Q: The target is a DUF6985 domain-containing protein: MGLFSFGKKKSDGYIIKEIKESGSGLITAITTSKKWGEDFRLVCRSEEQISYALGCLDYLDSMPLEVEKRLCKYLVRYYKDFEQFLDDEQKADMGTVNEGSVLKFIRIKSVIVDDHCRRDRVEFHIEGGCKWEVEHGLEITISDGKILYVGAFEDYGPNTSRLAYIIEKYGYYDPDKDMNTNYVDKDA

The starting minibinder is: GVYDKMKRFFLRMLKGYLKKAGFDATVDDDSLQLEPLSDDIVRLTVRMRVDGEDRVFSVVLSIMEYEHQPPVFREKVDAAVQRLR

This is the structural model for those sequences.
Amino acid sequence: MGLFSFGKKKSDGYIIKEIKESGSGLITAITTSKKWGEDFRLVCRSEEQISYALGCLDYLDSMPLEVEKRLCKYLVRYYKDFEQFLDDEQKADMGTVNEGSVLKFIRIKSVIVDDHCRRDRVEFHIEGGCKWEVEHGLEITISDGKILYVGAFEDYGPNTSRLAYIIEKYGYYDPDKDMNTNYVDKDA
Amino acid sequence: GVYDKMKRFFLRMLKGYLKKAGFDATVDDDSLQLEPLSDDIVRLTVRMRVDGEDRVFSVVLSIMEYEHQPPVFREKVDAAVQRLR
Repeated sequence: MGLFSFGKKKSDGYIIKEIKESGSGLITAITTSKKWGEDFRLVCRSEEQISYALGCLDYLDSMPLEVEKRLCKYLVRYYKDFEQFLDDEQKADMGTVNEGSVLKFIRIKSVIVDDHCRRDRVEFHIEGGCKWEVEHGLEITISDGKILYVGAFEDYGPNTSRLAYIIEKYGYYDPDKDMNTNYVDKDA
Repeated sequence: GVYDKMKRFFLRMLKGYLKKAGFDATVDDDSLQLEPLSDDIVRLTVRMRVDGEDRVFSVVLSIMEYEHQPPVFREKVDAAVQRLR
């Protein structure tokens, strides 16, 4: 049974407060995440995708422990890349940042679903923030229980390889430059 | 806007690289000026005191690199800091 089975109560406990259409045609449904709070956005390509996006939010709110543990590991890599740039106020606010504490210093604001998502699996990316890199924020991309990307928000979805995305976005790839900002790929 | 975010990111990177390079530096954040040179290229200029001497620090940076390749943006700031030696 897939995420869209209405006999499974996948959308139970979520109330859609509002549905907006942007100037670009994106559909944004406003709800409350059980874990991440009010005014949570489900960003879709059509209203028909809202039920699927709720399934993705349900996955995010109830992430399996082994997936969450891997996520925390990648988030710490992102944090470590910026640790040297923290000011004294940031250091005092965050204290010791490790796999056990890092989730306290991020915020997730939305689930984004691509128009080409595989409907037989949970497949989405998120936009959020983190206290160590406020200018570029946070993105996490997940497909079928695998974390594909953790890093700055780039609107990087699950259907393009990192290399192809870099070449498409920047017009080139130079292996002597640190062009790949995916902390899933970086050494701890 | 993007210029305000880029200025804040630049200042944070500059201060981090000055410390890493071993300078005794104080950056005057309020003196930071951004001059657009083209649609993508800006000059950032800021006053600072480095090892007891007043300095004007200037570097040319890319908006596209700020937005889409922050590590490349950071490398350019680091290189400009290294040139103070």

A: All structures and binding changes here are computed predictions, not measurements.

Q: What does changing the binder's Asp4 to Glu do?

A: Predicted affinity holds about level. Neither acid keeps a steady target contact from this spot in helix 1, and the starting design remains the incumbent.

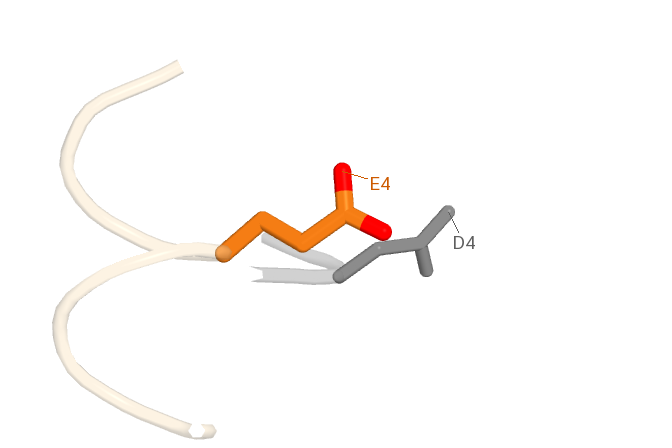
Asp4 to Glu, old side chain gray and new orange, with no target residue (blue in other close-ups) near enough to draw. Dashes in these pictures mark polar contacts in a single prediction; a bond that most other predictions lack is treated as absent in the text.

Q: What about Phe9 to Gln with Lys20 to Asn?

A: Predicted affinity decreases sharply, and the mutant has no reliable placement. In helix 1, Phe9 nestles against the target's Phe82, Glu133, Glu135 and His136, whereas Lys20 only grazes target Gln84. Losing the aromatic ring is the likelier cause.

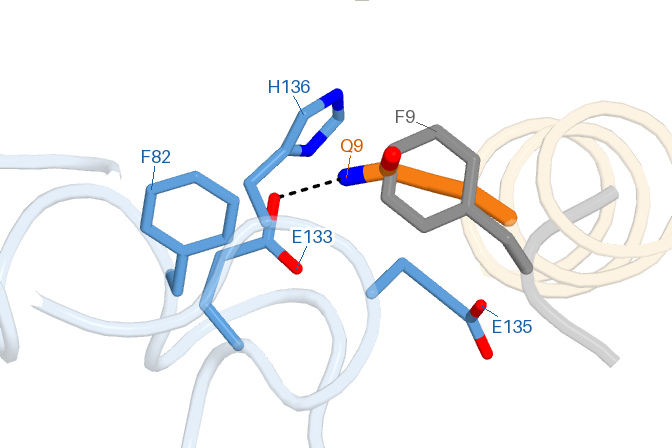
Phe9 to Gln, with target Phe82, Glu133, Glu135 and His136.

Q: And Glu67 to Leu with Arg74 to Ala?

A: Predicted affinity decreases, with the binding geometry left uncertain. Glu67 in helix 2 merely brushes target His136, but Arg74 in helix 3 forms a salt bridge with target Asp81 and leans on Phe82. Alanine lacks that charge and reach, which may explain the loss.

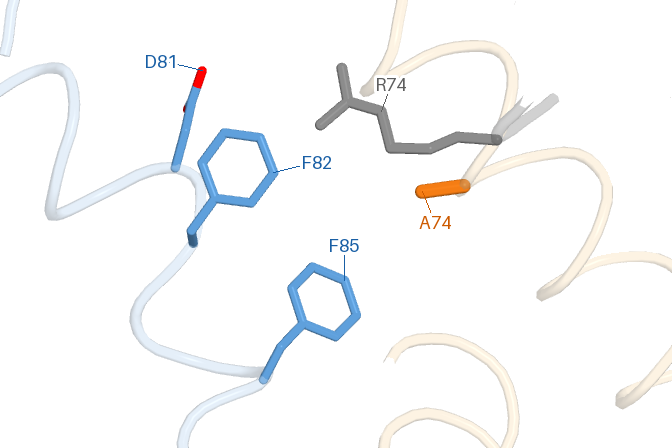
Arg74 to Ala, with target Asp81, Phe82 and Phe85.

Q: How does Arg12 to Ile fare?

A: It decreases predicted affinity. This helix 1 position trades a salt bridge to target Glu135 for hydrophobic contact with Phe85. The binder's Arg8 takes over the bridge, apparently without compensating fully, and Phe9 loses contact with target Glu133.

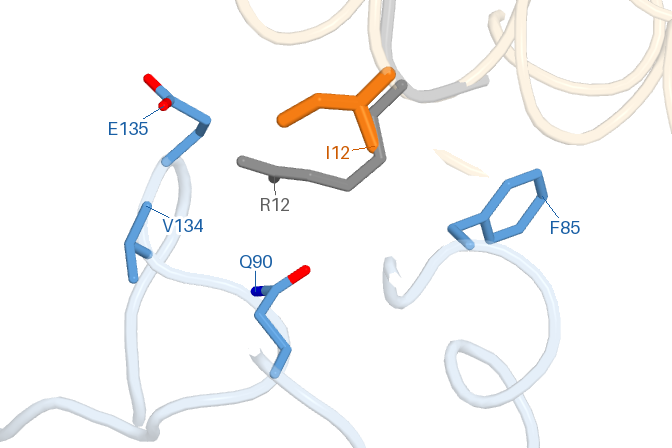
Arg12 to Ile, with target Phe85, Gln90, Val134 and Glu135.

Q: What follows from Lys5 to Arg with Glu67 to Asp?

A: Predicted affinity is essentially unchanged, so the incumbent stays. Both edits preserve charge, and the residues still only skim target Glu135 and His136, respectively. The binder's Arg8 gains a salt bridge to target Glu135 without evident benefit.

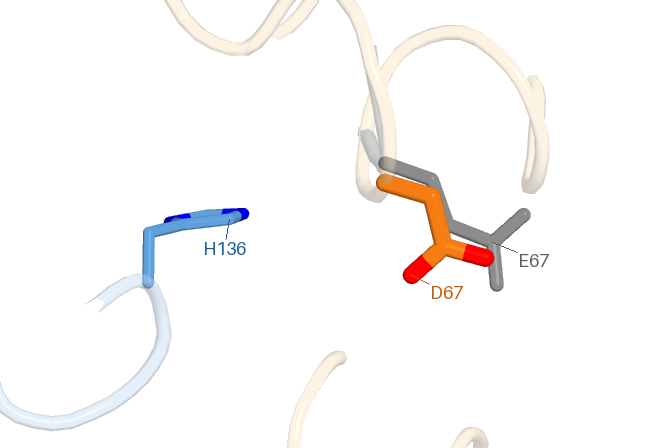
Glu67 to Asp, with target His136.

Q: And Tyr66 to Thr?

A: Predicted affinity decreases. Tyr66 in helix 2 lies against target His136 and hydrogen-bonds to it through the backbone. Threonine hardly reaches that histidine, and the binder's Pro70 also loses contact with it, suggesting that the large ring helps seat this region.

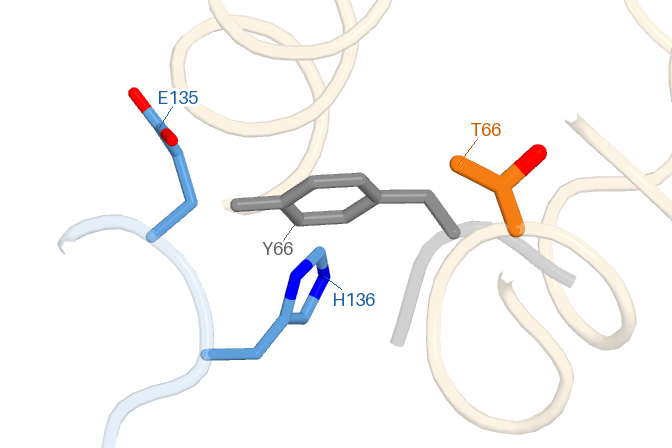
Tyr66 to Thr, with target Glu135 and His136.

Q: What about Pro70 to Val?

A: Predicted affinity increases greatly, making this mutant the incumbent. In helix 3, valine keeps the contact with target His136 and adds packing and a backbone hydrogen bond to Asn180. The binder's Glu67 also gains hydrogen bonds to target Tyr170 and Asn180. Replacing proline frees a backbone NH and relaxes the chain, plausibly allowing this fit.

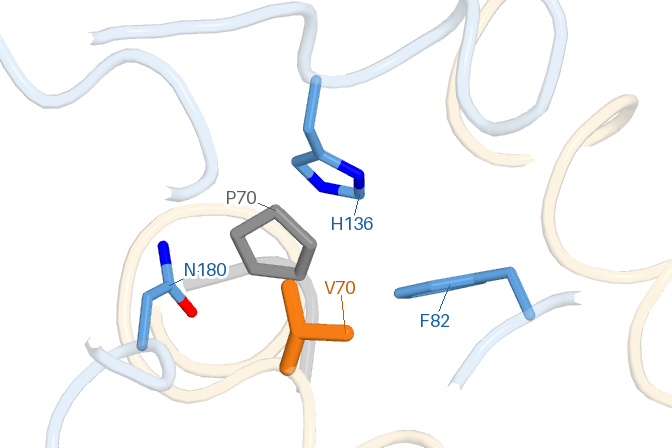
Pro70 to Val, with target Phe82, His136 and Asn180.

Q: How about Pro36 to Lys with Met48 to Ala?

A: Predicted affinity increases, and both edits carry forward. These positions in strands 2 and 3 have no lasting target contact before or after, so the cause is unclear. Elsewhere, the binder's Tyr66 gains a hydrogen bond to the backbone of target Glu135, and Pro71 meets target Met179.

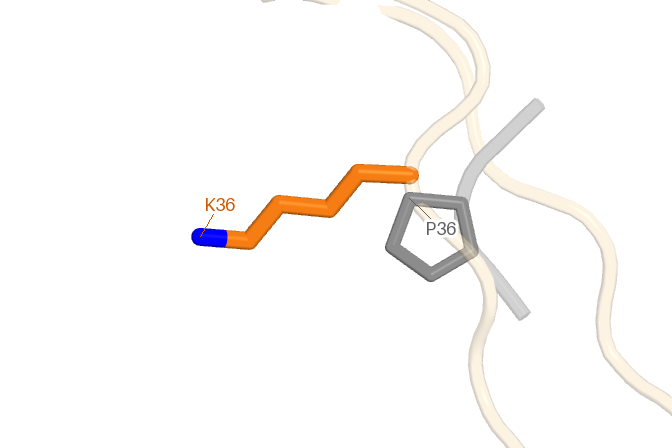
Pro36 to Lys, with no target residue near enough to draw.

Q: What happens with Gln69 to Asn and Val70 to Ala?

A: There is a large decrease in predicted affinity. The binder's loop residue 69 leaves target Lys177, Asp178 and Met179 for Phe82 and His136, while Ala70 makes only glancing contact. Both lose their backbone hydrogen bonds to target Asn180, so the shorter pair seems unable to hold that target loop.

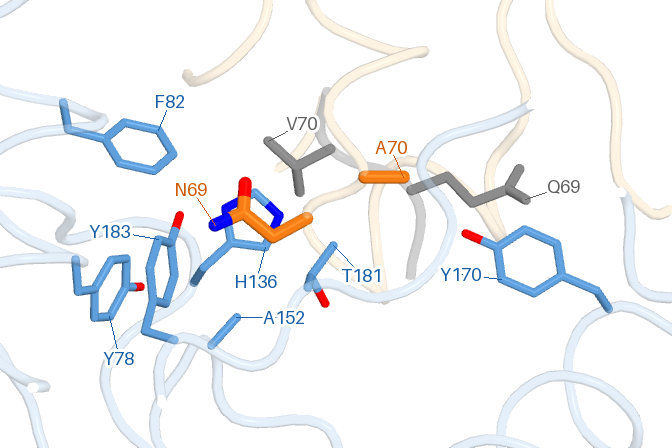
Gln69 to Asn and Val70 to Ala, the old binder overlaid on the new pose, with target Phe82, His136 and Thr181.

Q: And Tyr66 to Phe with Val70 to Pro?

A: Predicted affinity decreases steeply. Both residues still contact target His136, but phenylalanine lacks the hydroxyl that bonds to the backbone of target Glu135, and proline gives up Asn180. Valine's earlier gain on its own suggests that restoring proline accounts for much of this.

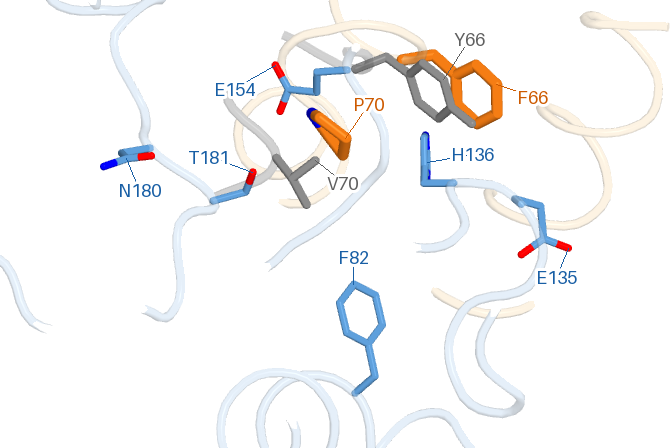
Val70 to Pro and Tyr66 to Phe, with target Glu135, His136 and Asn180.

Q: What about Ile63 to Met with Val70 to Ile?

A: Predicted affinity increases, and this mutant becomes the incumbent. Position 63 in helix 2 still just brushes target Tyr170, and Ile70 retains valine's contacts with target His136 and Asn180. Isoleucine may fill the space better, but the contacts do not settle which edit helps.

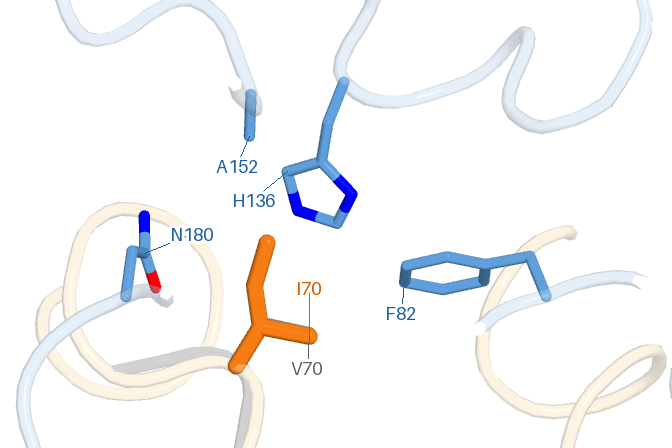
Val70 to Ile, with target Phe82, His136, Ala152 and Asn180.

Q: How do Met13 to Val and Glu65 to Asp fare?

A: Together they decrease predicted affinity greatly. Met13 in helix 1 spans target Phe82 and Phe85, while valine reaches only Phe85. In helix 2, Asp65 loses glutamate's salt bridge to target Lys177. Both replacements appear too short.

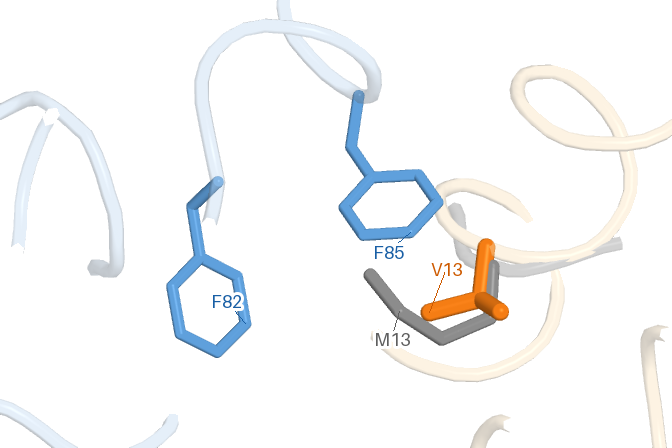
Met13 to Val, with target Phe82 and Phe85.

Q: And Phe9 to His with Arg12 to Thr?

A: Predicted affinity decreases sharply, and no dependable arrangement emerges. Histidine is more polar than the phenylalanine beside target Phe82, and threonine cannot reproduce arginine's salt bridge to target Glu135. Either could contribute.

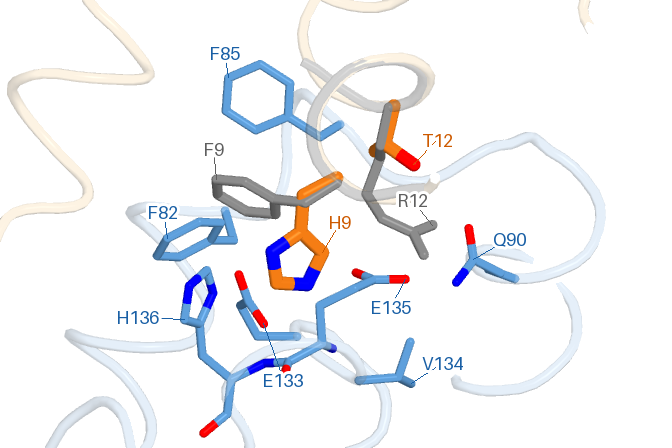
Phe9 to His and Arg12 to Thr, overlaid on the incumbent's pose, with target Phe82, Phe85 and Glu135.

Q: What comes of Met63 to Ile with Glu67 to Thr?

A: Predicted affinity decreases. Position 63 stays marginal, but the incumbent's Glu67 forms a salt bridge with target Lys169 and hydrogen bonds with Tyr170 and Asn180. Short, neutral threonine keeps none of these, which probably matters more.

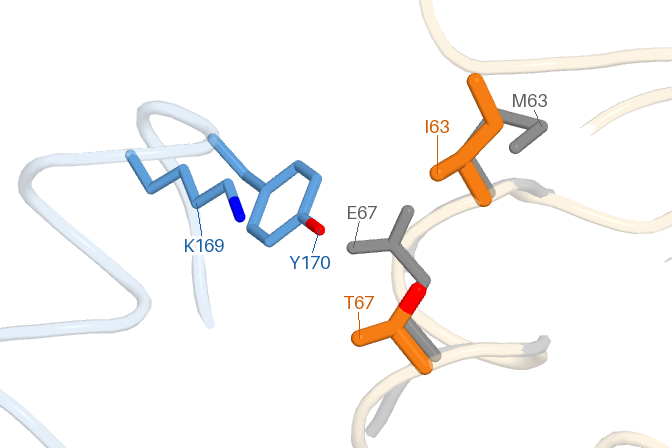
Glu67 to Thr and Met63 to Ile, with target Lys169 and Tyr170.

Q: How about Phe9 to His with His68 to Tyr?

A: The decrease in predicted affinity is large, and the mutant cannot be placed with confidence. His68 in helix 2 hydrogen-bonds to target Glu154 and sits against Tyr165, Ile166 and Tyr170. Tyrosine may crowd that site, though losing Phe9 could be sufficient.

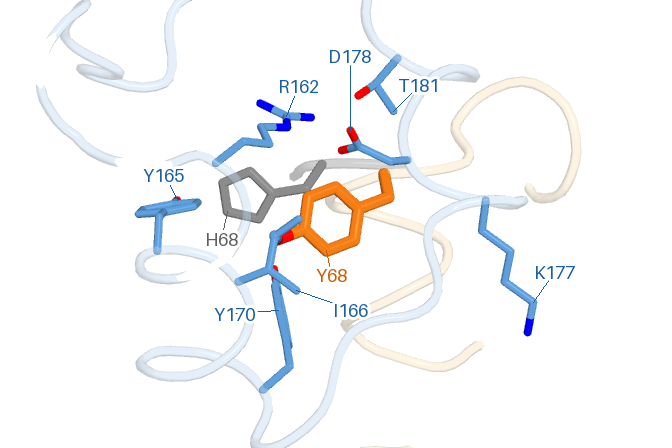
His68 to Tyr, with target Tyr165, Ile166 and Tyr170.

Q: And Phe9 to Trp with Lys20 to Arg?

A: Predicted affinity decreases greatly. Tryptophan keeps phenylalanine's neighbours and adds hydrogen bonds to target Glu133 and His136, while Arg20 bonds to target Gln84. These contacts do not explain the drop. The bulkier ring might shift the binder, whose Asp40 loses its hydrogen bond to target Tyr172.

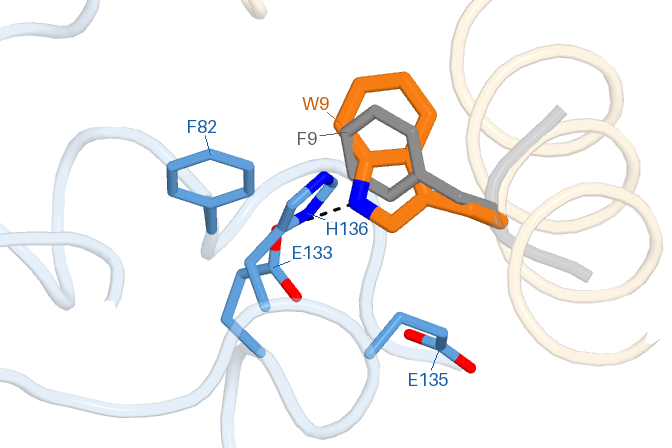
Phe9 to Trp, with target Phe82, Glu133, Glu135 and His136.

Q: What about Phe9 to Arg with His68 to Glu?

A: Predicted affinity decreases steeply, leaving no trustworthy pose. Arginine would put a charge where a ring meets target Phe82, and glutamate might repel target Glu154, the histidine's former partner.

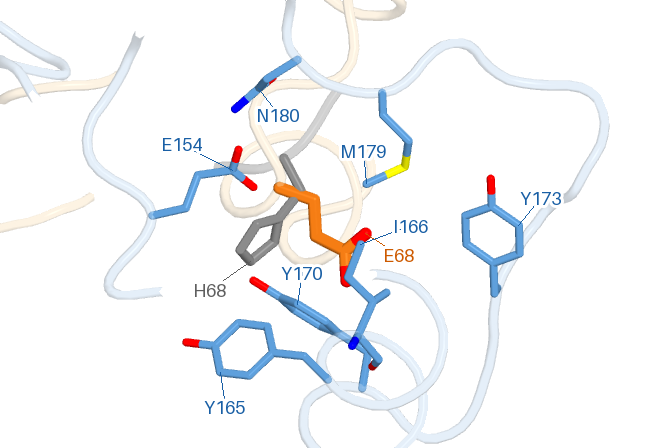
His68 to Glu, overlaid on the incumbent's pose, with target Glu154, Tyr165, Ile166 and Tyr170.

Q: How do Met13 to Arg and Arg74 to Lys fare?

A: They bring a large decrease in predicted affinity, with the binder's position unresolved. A charge at position 13 probably suits target Phe82 and Phe85 poorly. Lys74 stays positive but may not match arginine's hold on both the side chain and backbone of target Asp81.

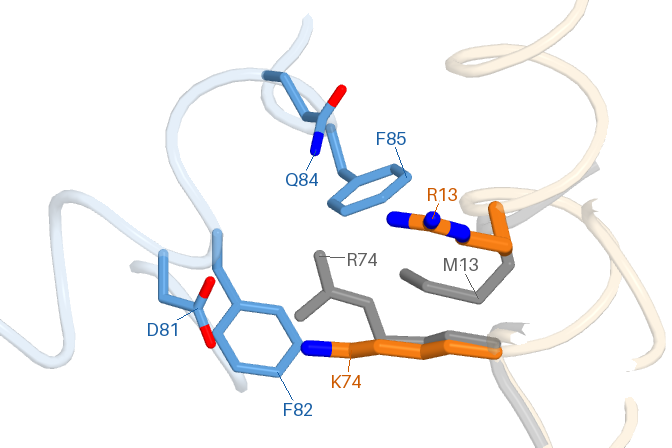
Arg74 to Lys and Met13 to Arg, overlaid on the incumbent's pose, with target Asp81, Phe82 and Phe85.

Q: Which design is best overall?

A: The incumbent carrying Pro36 to Lys, Met48 to Ala, Ile63 to Met and Pro70 to Ile, by way of valine. Its predicted affinity is far above the start's, and its interface is modelled with confidence.

Its sequence is: GVYDKMKRFFLRMLKGYLKKAGFDATVDDDSLQLEKLSDDIVRLTVRARVDGEDRVFSVVLSMMEYEHQIPVFREKVDAAVQRLR

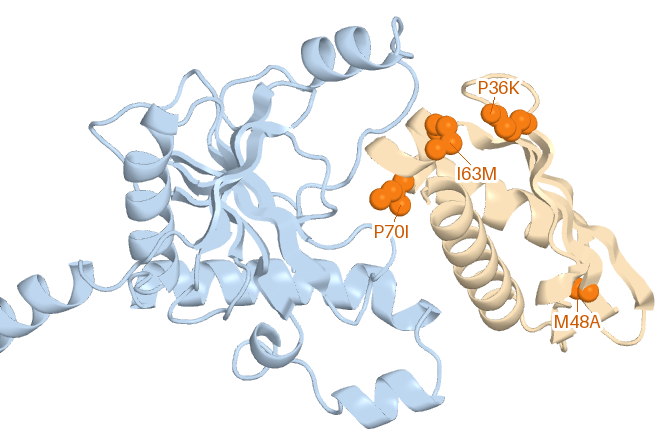
The final complex, target pale blue and binder pale orange, with side chains that differ from the start as orange spheres.

Q: What does this target want from a binder?

A: The predictions favor hydrophobic packing bordered by complementary charges. In helix 1, that means Phe9 and Met13 against the target's Phe82 and Phe85 patch, with Arg12 paired to target Glu135. Around target His136 and Asn180, they favor aromatic Tyr66 and a branched hydrophobic residue, valine or isoleucine, at binder position 70.

Paired edits give less certain support for binder Glu65 and Glu67 reaching target Lys177 and Lys169, His68 bonding to target Glu154, and Arg74 holding target Asp81. The evidence for Phe9 and Met13 is also paired, although every mutant replacing either has far lower predicted affinity.

The predictions argue against proline at position 70, shortening side chains that reach a partner, and placing charges on the aromatic patch. Extra hydrogen bonds alone do not ensure an increase in predicted affinity.